Target, the acid stress-induced BolA-like protein IbaG/YrbA from Gammaproteobacteria: MSADEVKALLEQALPDTTFEVEGGGAKFSVRAIGDIFAGKRPVQRQQTIYGVLNDKIASGEIHAVTMALFTPDEWSAQEN

Starting nanobody, numbered sequentially along the chain: QVQLVESGGGLVQPGGSLRLSCAASRSLSDFINIGWYRQAPGKERESVASHWEGFPIKYADSVKGRFTISRDNAKNTVYLQMNSLKPEDTAVYYCTTLLKGGTERSWGQGTQVTVSS

The predicted pose of the binder on its target:
């Protein structure tokens, strides 16, 4: 799969969340910013992303996903 | 907990070079982001170099082509090579990291870099 295809899957499933995706083949890095992560622990945030990509992981098209998952407030703190 | 200790700052003439080091108290593989920030007198802190795992390294436009972030995983150390230094690069430089799964950065105490003739 391409990074653009992974990004498209995520955007279709979670349209109110901003995604950046890098990688290719079967290994990807995802950075996501969305209110959907508010009040969620790190594992719960990861499960939100895995739930979208589950079929591709099961098929072996995706082997590894590195994740950085923020609310908008948390992301603005990264800038400064 | 993460502790970061910067070193290598000092006084240098314009056109000179310095290499900053940042010793981390944990394996560098524990971090999703590693970066360098600086704060000049009377200015807000700004990102100089930032590396999100799996993404291209991002540099501030003012330092592109002159500064290079690198690492030595065996020593748990992050570097900033600064070449062709200008007076405008004068600042306190901070090493910063973000743990995988974390949302709050860790910061070093900073190291002063002064570029003056």
């Amino acid at each position: 799969m391409s990074a653009d295809e992974v990004k498209a899957l995520l955007e279709q499933a979670l349209p109110d969340t901003t995604f950046e995706v890098e990688g290719g083949g079967a290994k990807f890095s995802v950075r996501a910013i969305g209110d959907i992560f508010a009040g969620k622990r790190p594992v719960q945030r990861q499960q939100t992303i895995y739930g979208v990509l589950n079929d591709k992981i099961a098929s072996g098209e995706i082997h590894a996903v590195t994740m950085a998952l923020f609310t908008p407030d948390e992301w603005s703190a990264q800038e400064n | 907990q993460v502790q970061l200790v910067e070193s290598g700052g000092g006084l240098v003439q314009p056109g000179g070079s310095l290499r900053l080091s940042c010793a981390a108290s944990r394996s560098l593989s524990d971090f999703i982001n590693i970066g360098w920030y600086r704060q000049a007198p009377g200015k807000e802190r700004e990102s100089v170099a930032s590396h999100w795992e799996g993404f291209p390294i991002k540099y501030a436009d003012s330092v592109k082509g002159r500064f290079t972030i690198s690492r030595d995983n065996a020593k748990n150390t992050v570097y900033l090579q600064m070449n062709s230094l200008k007076p405008e690069d004068t600042a306190v430089y901070y090493c910063t990291t973000l743990l995988k799964g974390g949302t709050e950065r860790s910061w070093g105490q900073g190291t002063q870099v002064t570029v003056s003739s």

All structures and outcomes here are computed predictions, not laboratory measurements.

## Round 1: G54S/L98I

In the binder's CDR2, G54 grazes target E22 and S29, while in CDR3, L98 packs against target F70. Grafting G54S/L98I onto the starting sequence greatly loosens its predicted grip. The model cannot place the variant reliably. Serine may restrict a turn that needs glycine, or isoleucine may fit poorly, but the two effects cannot be separated. The starting sequence remains the parent.

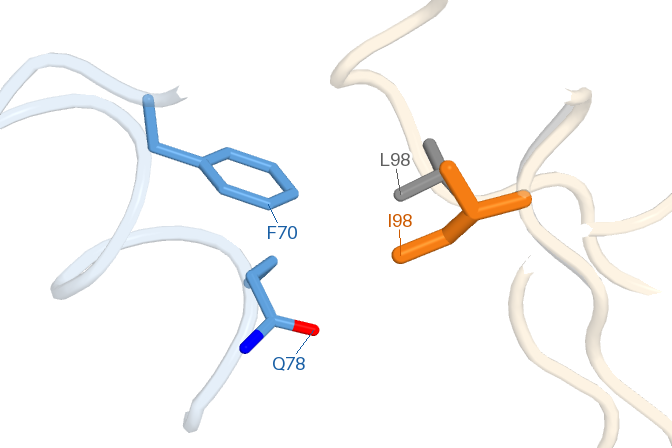
L98I near target F70 and Q78, with the old side chain in gray, the new one in orange and target residues in blue. Each close-up shows one of several predicted models, with close polar atoms joined by dashes; the discussion ignores those that don't recur across predictions.

## Round 2: T103S

The replacement is T103S in CDR3, where threonine packs against target F70 and E74 and hydrogen-bonds through its backbone to target Q78. The modelled hold becomes much looser. S103 keeps no stable contact, and binder W52 loses its packing on target R31. Serine lacks threonine's methyl group, which probably helps seat the loop. The parent sequence is retained.

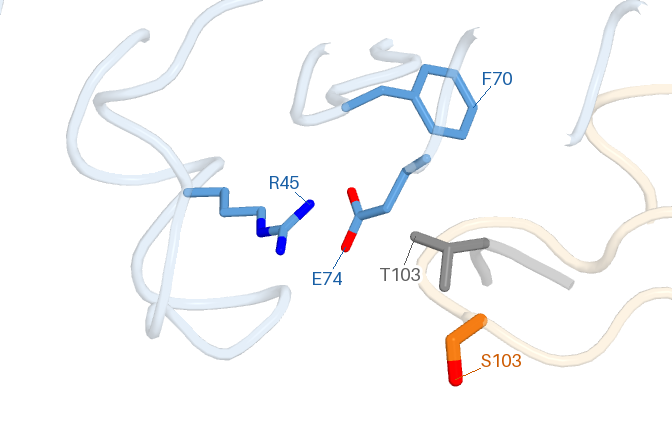
T103S with target R45, F70 and E74.

## Round 3: G101K

G101K puts a long, positive side chain on a CDR3 glycine that only brushes target P42. Predicted binding places the variant far below the parent sequence, and it is discarded. No dependable pose emerges. The loop may need glycine's backbone freedom, or lysine may be poorly accommodated near P42.

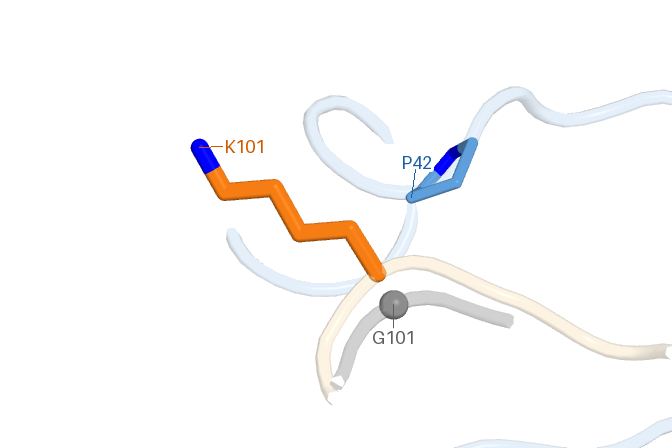
G101K beside target P42.

## Round 4: K100R

Binder K100, in CDR3, has no stable contact with the target. The outcome of K100R is a predicted gain in binding, and the variant becomes the parent sequence. R100 lightly touches T66 on a target strand. Arginine keeps the positive charge and offers a broader, slightly longer side chain, although so faint a contact does not fully explain the gain.

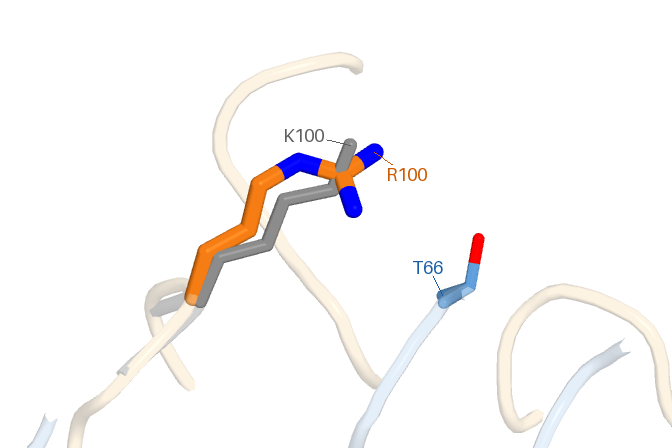
K100R beside target T66.

## Round 5: T103S

T103S is now made alongside R100, with threonine still packing on target F70 and E74 and bonding through its backbone to Q78. Under this replacement, the computed affinity moves sharply downward. S103 keeps the E74 contact and the backbone bond but loses F70. That loss is common to both serine variants, suggesting that the position needs nonpolar bulk against the aromatic ring. Threonine stays.

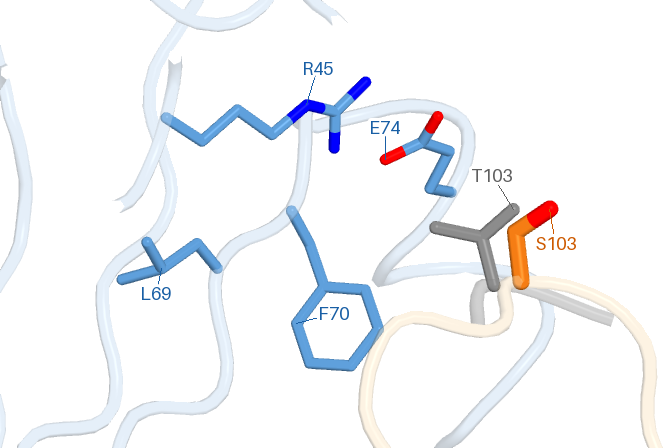
T103S with target R45, L69, F70 and E74.

## Round 6: W52F/R100K

W52 in CDR2 packs against target R31, A68, F70, W75 and Q78, and binder R100 grazes target T66. Grafting W52F/R100K onto the parent sequence greatly weakens its modelled grip, so neither replacement is kept. F52 retains four partners but misses Q78, and K100 has no lasting contact. Binder T103 also loses its F70 packing and its backbone bond to Q78. The smaller ring may support the site less well, but the pair also undoes the favorable K100R, so the blame cannot be assigned to W52F alone.

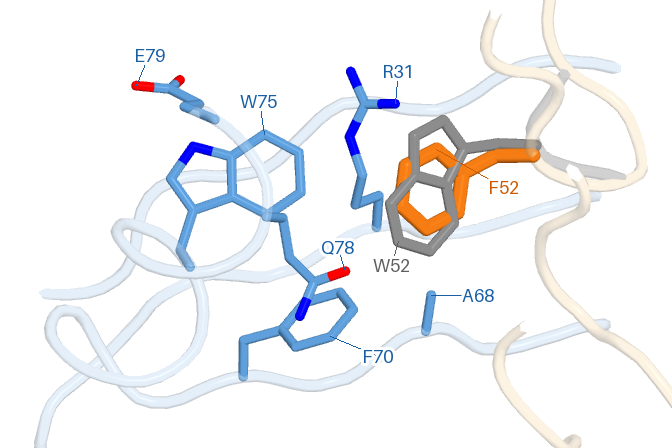
W52F among target R31, A68, F70, W75, Q78 and E79.

## Round 7: G101S

The replacement is G101S, adding a small polar side chain where the binder skims target P42. The predicted hold is much looser, and glycine is retained. S101 touches P42 just as lightly, while binder T103 loses its packing on target F70. Even a small side chain here appears to reshape CDR3 at the expense of a nearby contact.

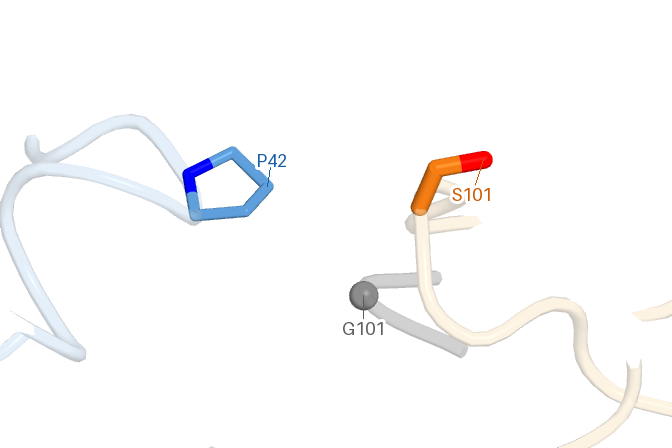
G101S beside target P42.

## Round 8: F55Y

F55 in CDR2 lies across two target strands, packing on E20, V21, E22, S29, V30 and R31. In predicted binding, F55Y ranks far below the parent sequence, which stands. The variant has no reliable pose. Tyrosine adds only a hydroxyl, so the ring may sit too snugly to allow an extra polar atom at its tip.

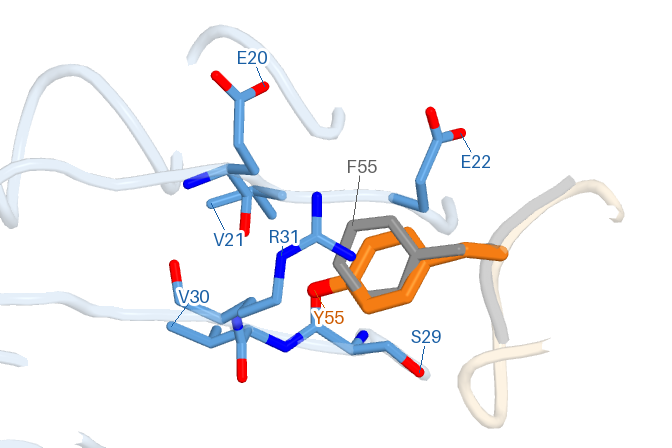
F55Y laid onto the parent's pose, with target E20, V21, E22, S29, V30 and R31.

## Round 9: L98P

L98P puts proline in place of the CDR3 leucine that rests on target F70. The outcome is a large predicted loss of binding, and the replacement is dropped. The model finds no convincing arrangement of the complex. Proline removes a backbone hydrogen-bond donor and restricts the chain, which could distort the base of the loop.

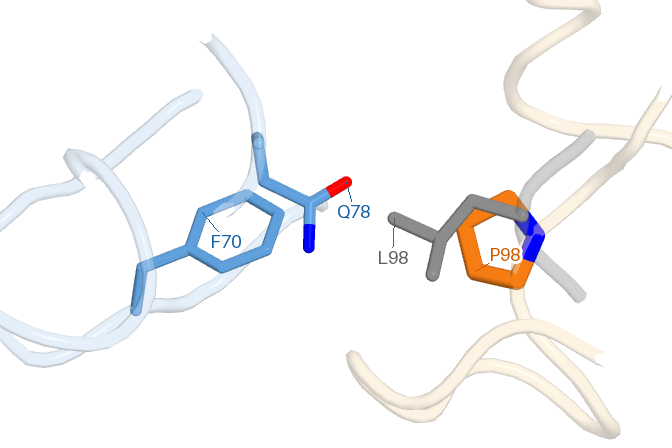
L98P near target F70 and Q78.

## Round 10: K58E/T103V

K58 in CDR2 makes no stable target contact, whereas binder T103 packs on target F70 and E74 and bonds through its backbone to Q78. Under K58E/T103V, the predicted affinity moves upward, and both replacements enter the parent sequence.

E58 forms a salt bridge with target R31, putting a complementary charge where lysine offered a like one. V103 preserves all of threonine's contacts. Valine has the same branched shape with a methyl in place of the hydroxyl, which plausibly suits F70 and agrees with the serine results. Neither replacement is tested alone, so the gain belongs to the pair.

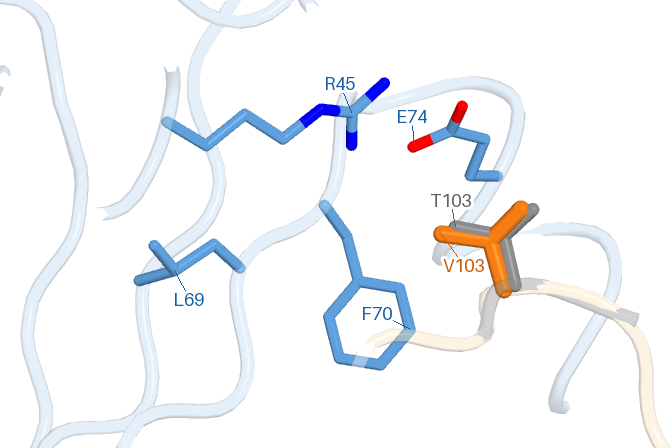
T103V with target R45, L69, F70 and E74.

## Round 11: I32A/G101V

I32 in CDR1 lightly touches target T66, M67 and A68, and binder G101 brushes target P42. Grafting I32A/G101V onto the parent sequence loosens its computed grip severely, and the pair is rejected. No trustworthy pose is obtained. A branched residue at 101 would be expected to constrain the loop, in line with the earlier results there, but the bulk lost at 32 may also matter.

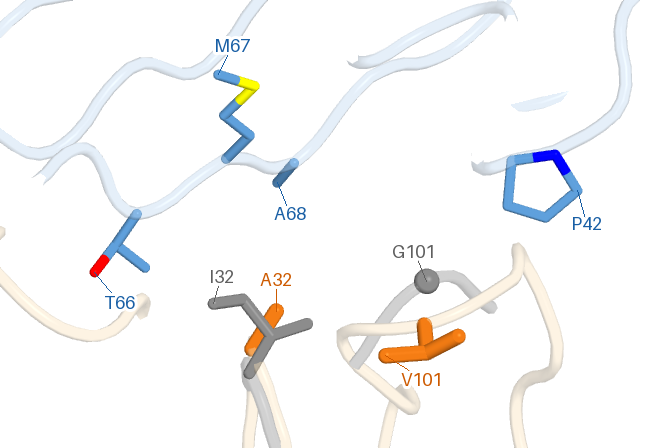
I32A/G101V with target P42, T66, M67 and A68.

## Round 12: F55Y

F55Y is made in the parent that carries E58 and V103, where phenylalanine still covers target E20 to E22 and S29 to R31. The modelled hold is far looser, so F55 stays. The variant again cannot be placed with confidence. The same result in two backgrounds supports the inference that this site does not accommodate the hydroxyl.

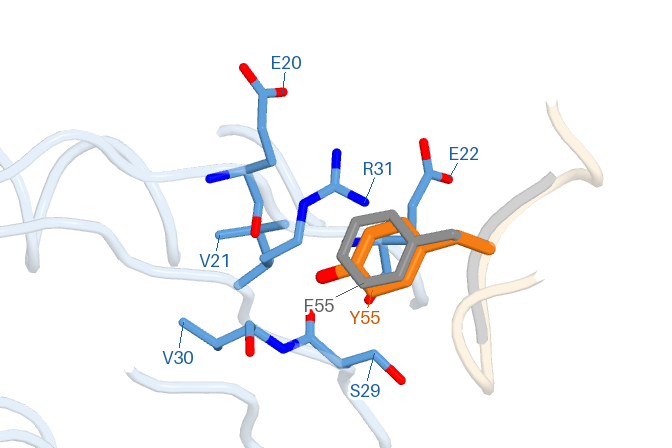
F55Y superposed on the parent's pose, with target E20 to E22 and S29 to R31.

## Round 13: L98Y

L98Y introduces a large aromatic side chain where the binder's leucine packs on target F70. The prediction places its binding far below that of the parent sequence, and it is not kept.

Y98 still packs on F70, and binder Y37 and R105 gain hydrogen bonds to the backbone of target E79 and Q78, respectively. However, binder V103 loses its packing on F70 and E74 along with its backbone bond to Q78. The ring probably displaces that part of CDR3, at a cost the new bonds do not offset.

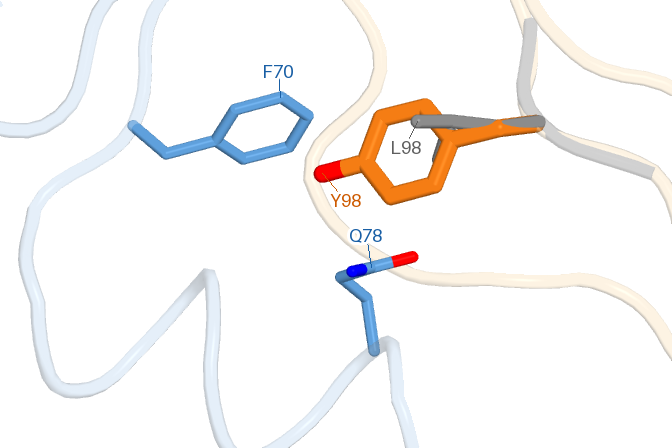
L98Y near target F70 and Q78.

## Round 14: F55N/G102A

Binder F55 spans the two target strands around E22 and S29, and G102 in CDR3 grazes target F70. The outcome of F55N/G102A is a large loss of predicted binding, leaving the parent sequence unchanged. The complex has no well-defined pose. Small, polar asparagine is unlikely to reproduce the ring's broad packing, and alanine may stiffen CDR3, but their contributions are not resolved.

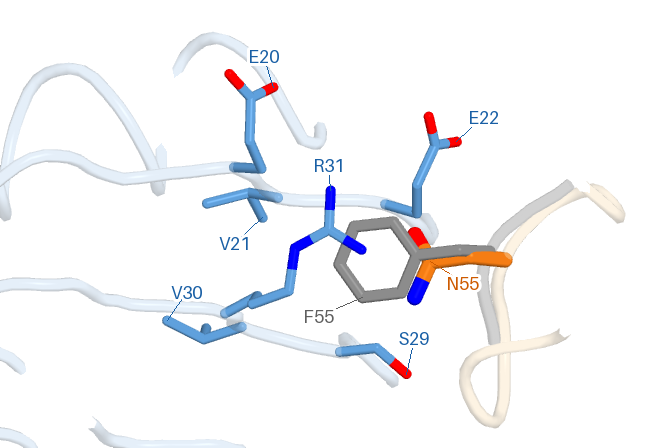
F55N placed on the parent's pose, with target E20 to E22 and S29 to R31.

## Round 15: W52M

Binder W52 packs against target R31, A68, F70 and W75 in the current parent. Under W52M, the expected affinity falls steeply, and tryptophan is retained. The model cannot settle on a binding position. Methionine is hydrophobic but narrow and flexible, and it probably cannot bridge the target's strands and helix as the rigid indole does.

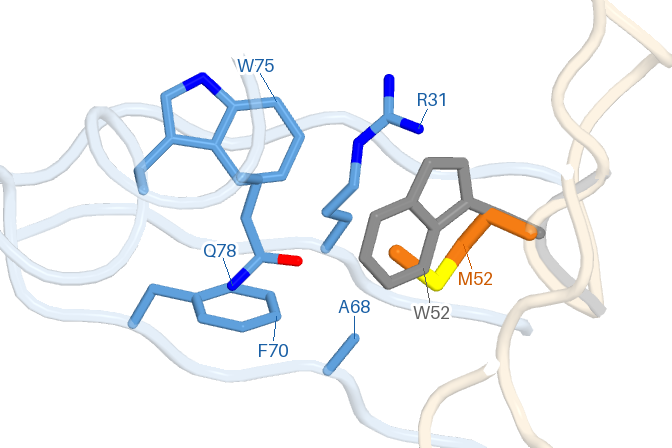
W52M laid onto the parent's pose, with target R31, A68, F70, W75 and Q78.

## Round 16: W52F

W52F, now made alone, puts a single aromatic ring where the binder's tryptophan meets target R31, A68, F70 and W75. Grafting it onto the parent sequence greatly loosens the predicted grip, and it is discarded. No reliable pose results. Because R100 is untouched this time, the loss can be traced to position 52. Aromatic character alone seems insufficient without tryptophan's full size and shape.

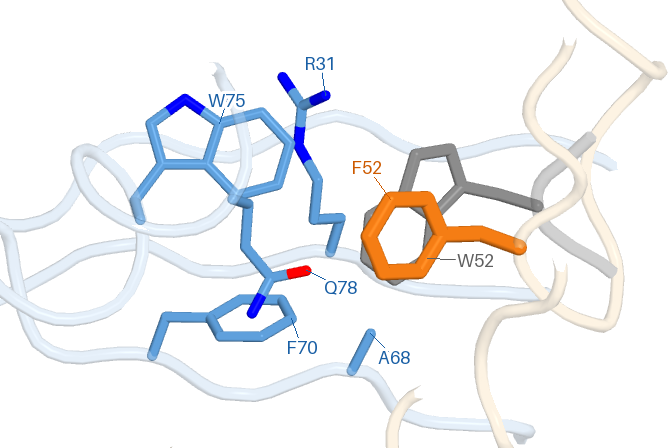
W52F among target R31, A68, F70, W75 and Q78.

## Round 17: G101E

The replacement is G101E, placing an acidic side chain where CDR3 barely reaches target P42. The computed hold is looser, though by less than with the other replacements at this position. E101 packs on P42 and hydrogen-bonds to target Q46. These contacts may partly repay the cost of losing glycine's flexibility, but the parent sequence keeps G101.

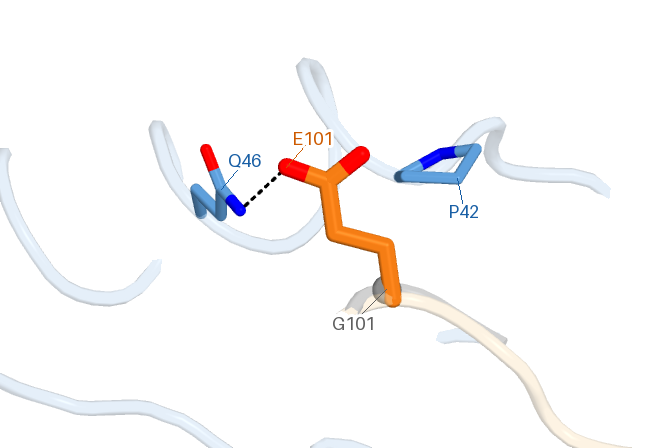
G101E beside target P42 and Q46.

## Round 18: F55P

F55P puts proline in place of the binder ring that covers target E20 to E22 and S29 to R31. Modelled binding ranks it far below the parent sequence, and it is set aside. The variant lacks a credible pose. It probably loses most of the strand packing, and a second proline directly before binder P56 may also deform CDR2.

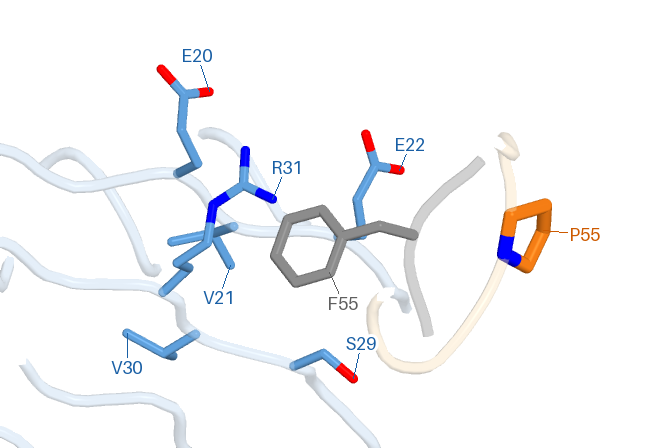
F55P overlaid on the parent's pose, with target E20 to E22 and S29 to R31.

## Round 19: L98I

L98I, made alone, exchanges the binder leucine that packs on target F70 for its isomer. The outcome is a predicted gain in binding, and the variant becomes the parent sequence.

I98 packs on target Q78 instead of F70. Binder Y37 and R105 gain hydrogen bonds to the backbone of target E79 and Q78, respectively, while binder V103 loses its backbone bond to Q78. L98Y shows the same exchange of bonds, but with isoleucine V103 stays packed on F70 and E74. The compact side chain therefore seems to allow the new bonds without displacing the loop. The loss in round 1 may stem from G54S, although the parent there also differs at three positions.

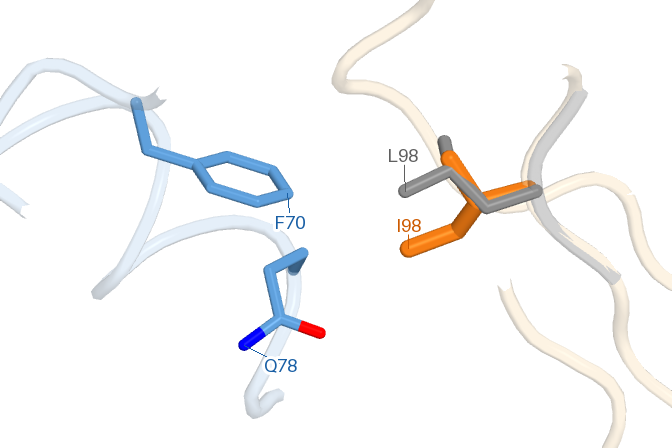
L98I near target F70 and Q78.

## The final design

The best design overall carries K58E/L98I/K100R/T103V. Its predicted binding is far better than that of the start, and its interface is modelled with confidence.

Final sequence: QVQLVESGGGLVQPGGSLRLSCAASRSLSDFINIGWYRQAPGKERESVASHWEGFPIEYADSVKGRFTISRDNAKNTVYLQMNSLKPEDTAVYYCTTILRGGVERSWGQGTQVTVSS

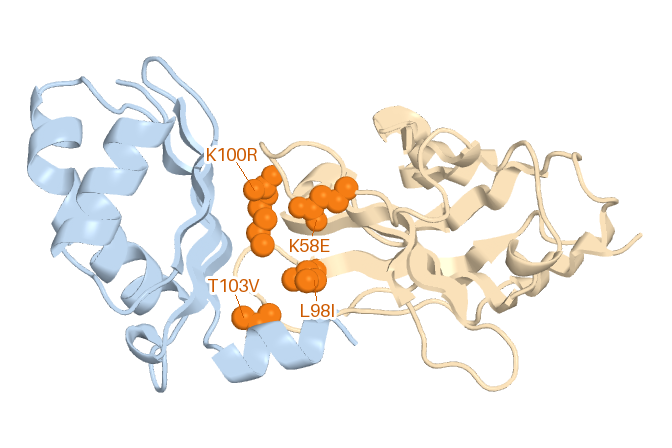
The whole final complex, with the target in pale blue, the binder in pale orange and the side chains that differ from the start as orange spheres.

## What the predictions favor for this target

The predictions favor two aromatic anchors in CDR2. Tryptophan at binder position 52 spans target R31, A68, F70, W75 and Q78, and phenylalanine at 55 covers the strands at E20 to E22 and S29 to R31. Around them, binder E53 bonds through its backbone to target S29, and binder P56 packs on target E22. An acidic residue at 58 pairs with target R31, though its benefit is seen only together with V103.

In CDR3, the predictions favor compact, branched side chains, with isoleucine at 98 against target Q78 and valine at 103 against target F70 and E74. Arginine is preferred to lysine at 100 despite making little contact, and glycine is preferred at 101. The target's C-terminal end is held by binder R105, which bonds to Q78, and by the framework: binder Y37 bonds to the backbone of Q78 and E79, while binder R45 and W107 contact N80. These four binder positions are never varied, so their side-chain requirements remain untested.

The predictions argue against smaller side chains at 52, a hydroxyl or loss of the aromatic ring at 55, proline or tyrosine at 98, serine at 103, and the side chains tried at 101. G54S, I32A and G102A appear only in unfavorable pairs, so their individual effects are unknown. New hydrogen bonds do not guarantee a predicted gain when they cost existing packing or, apparently, loop flexibility.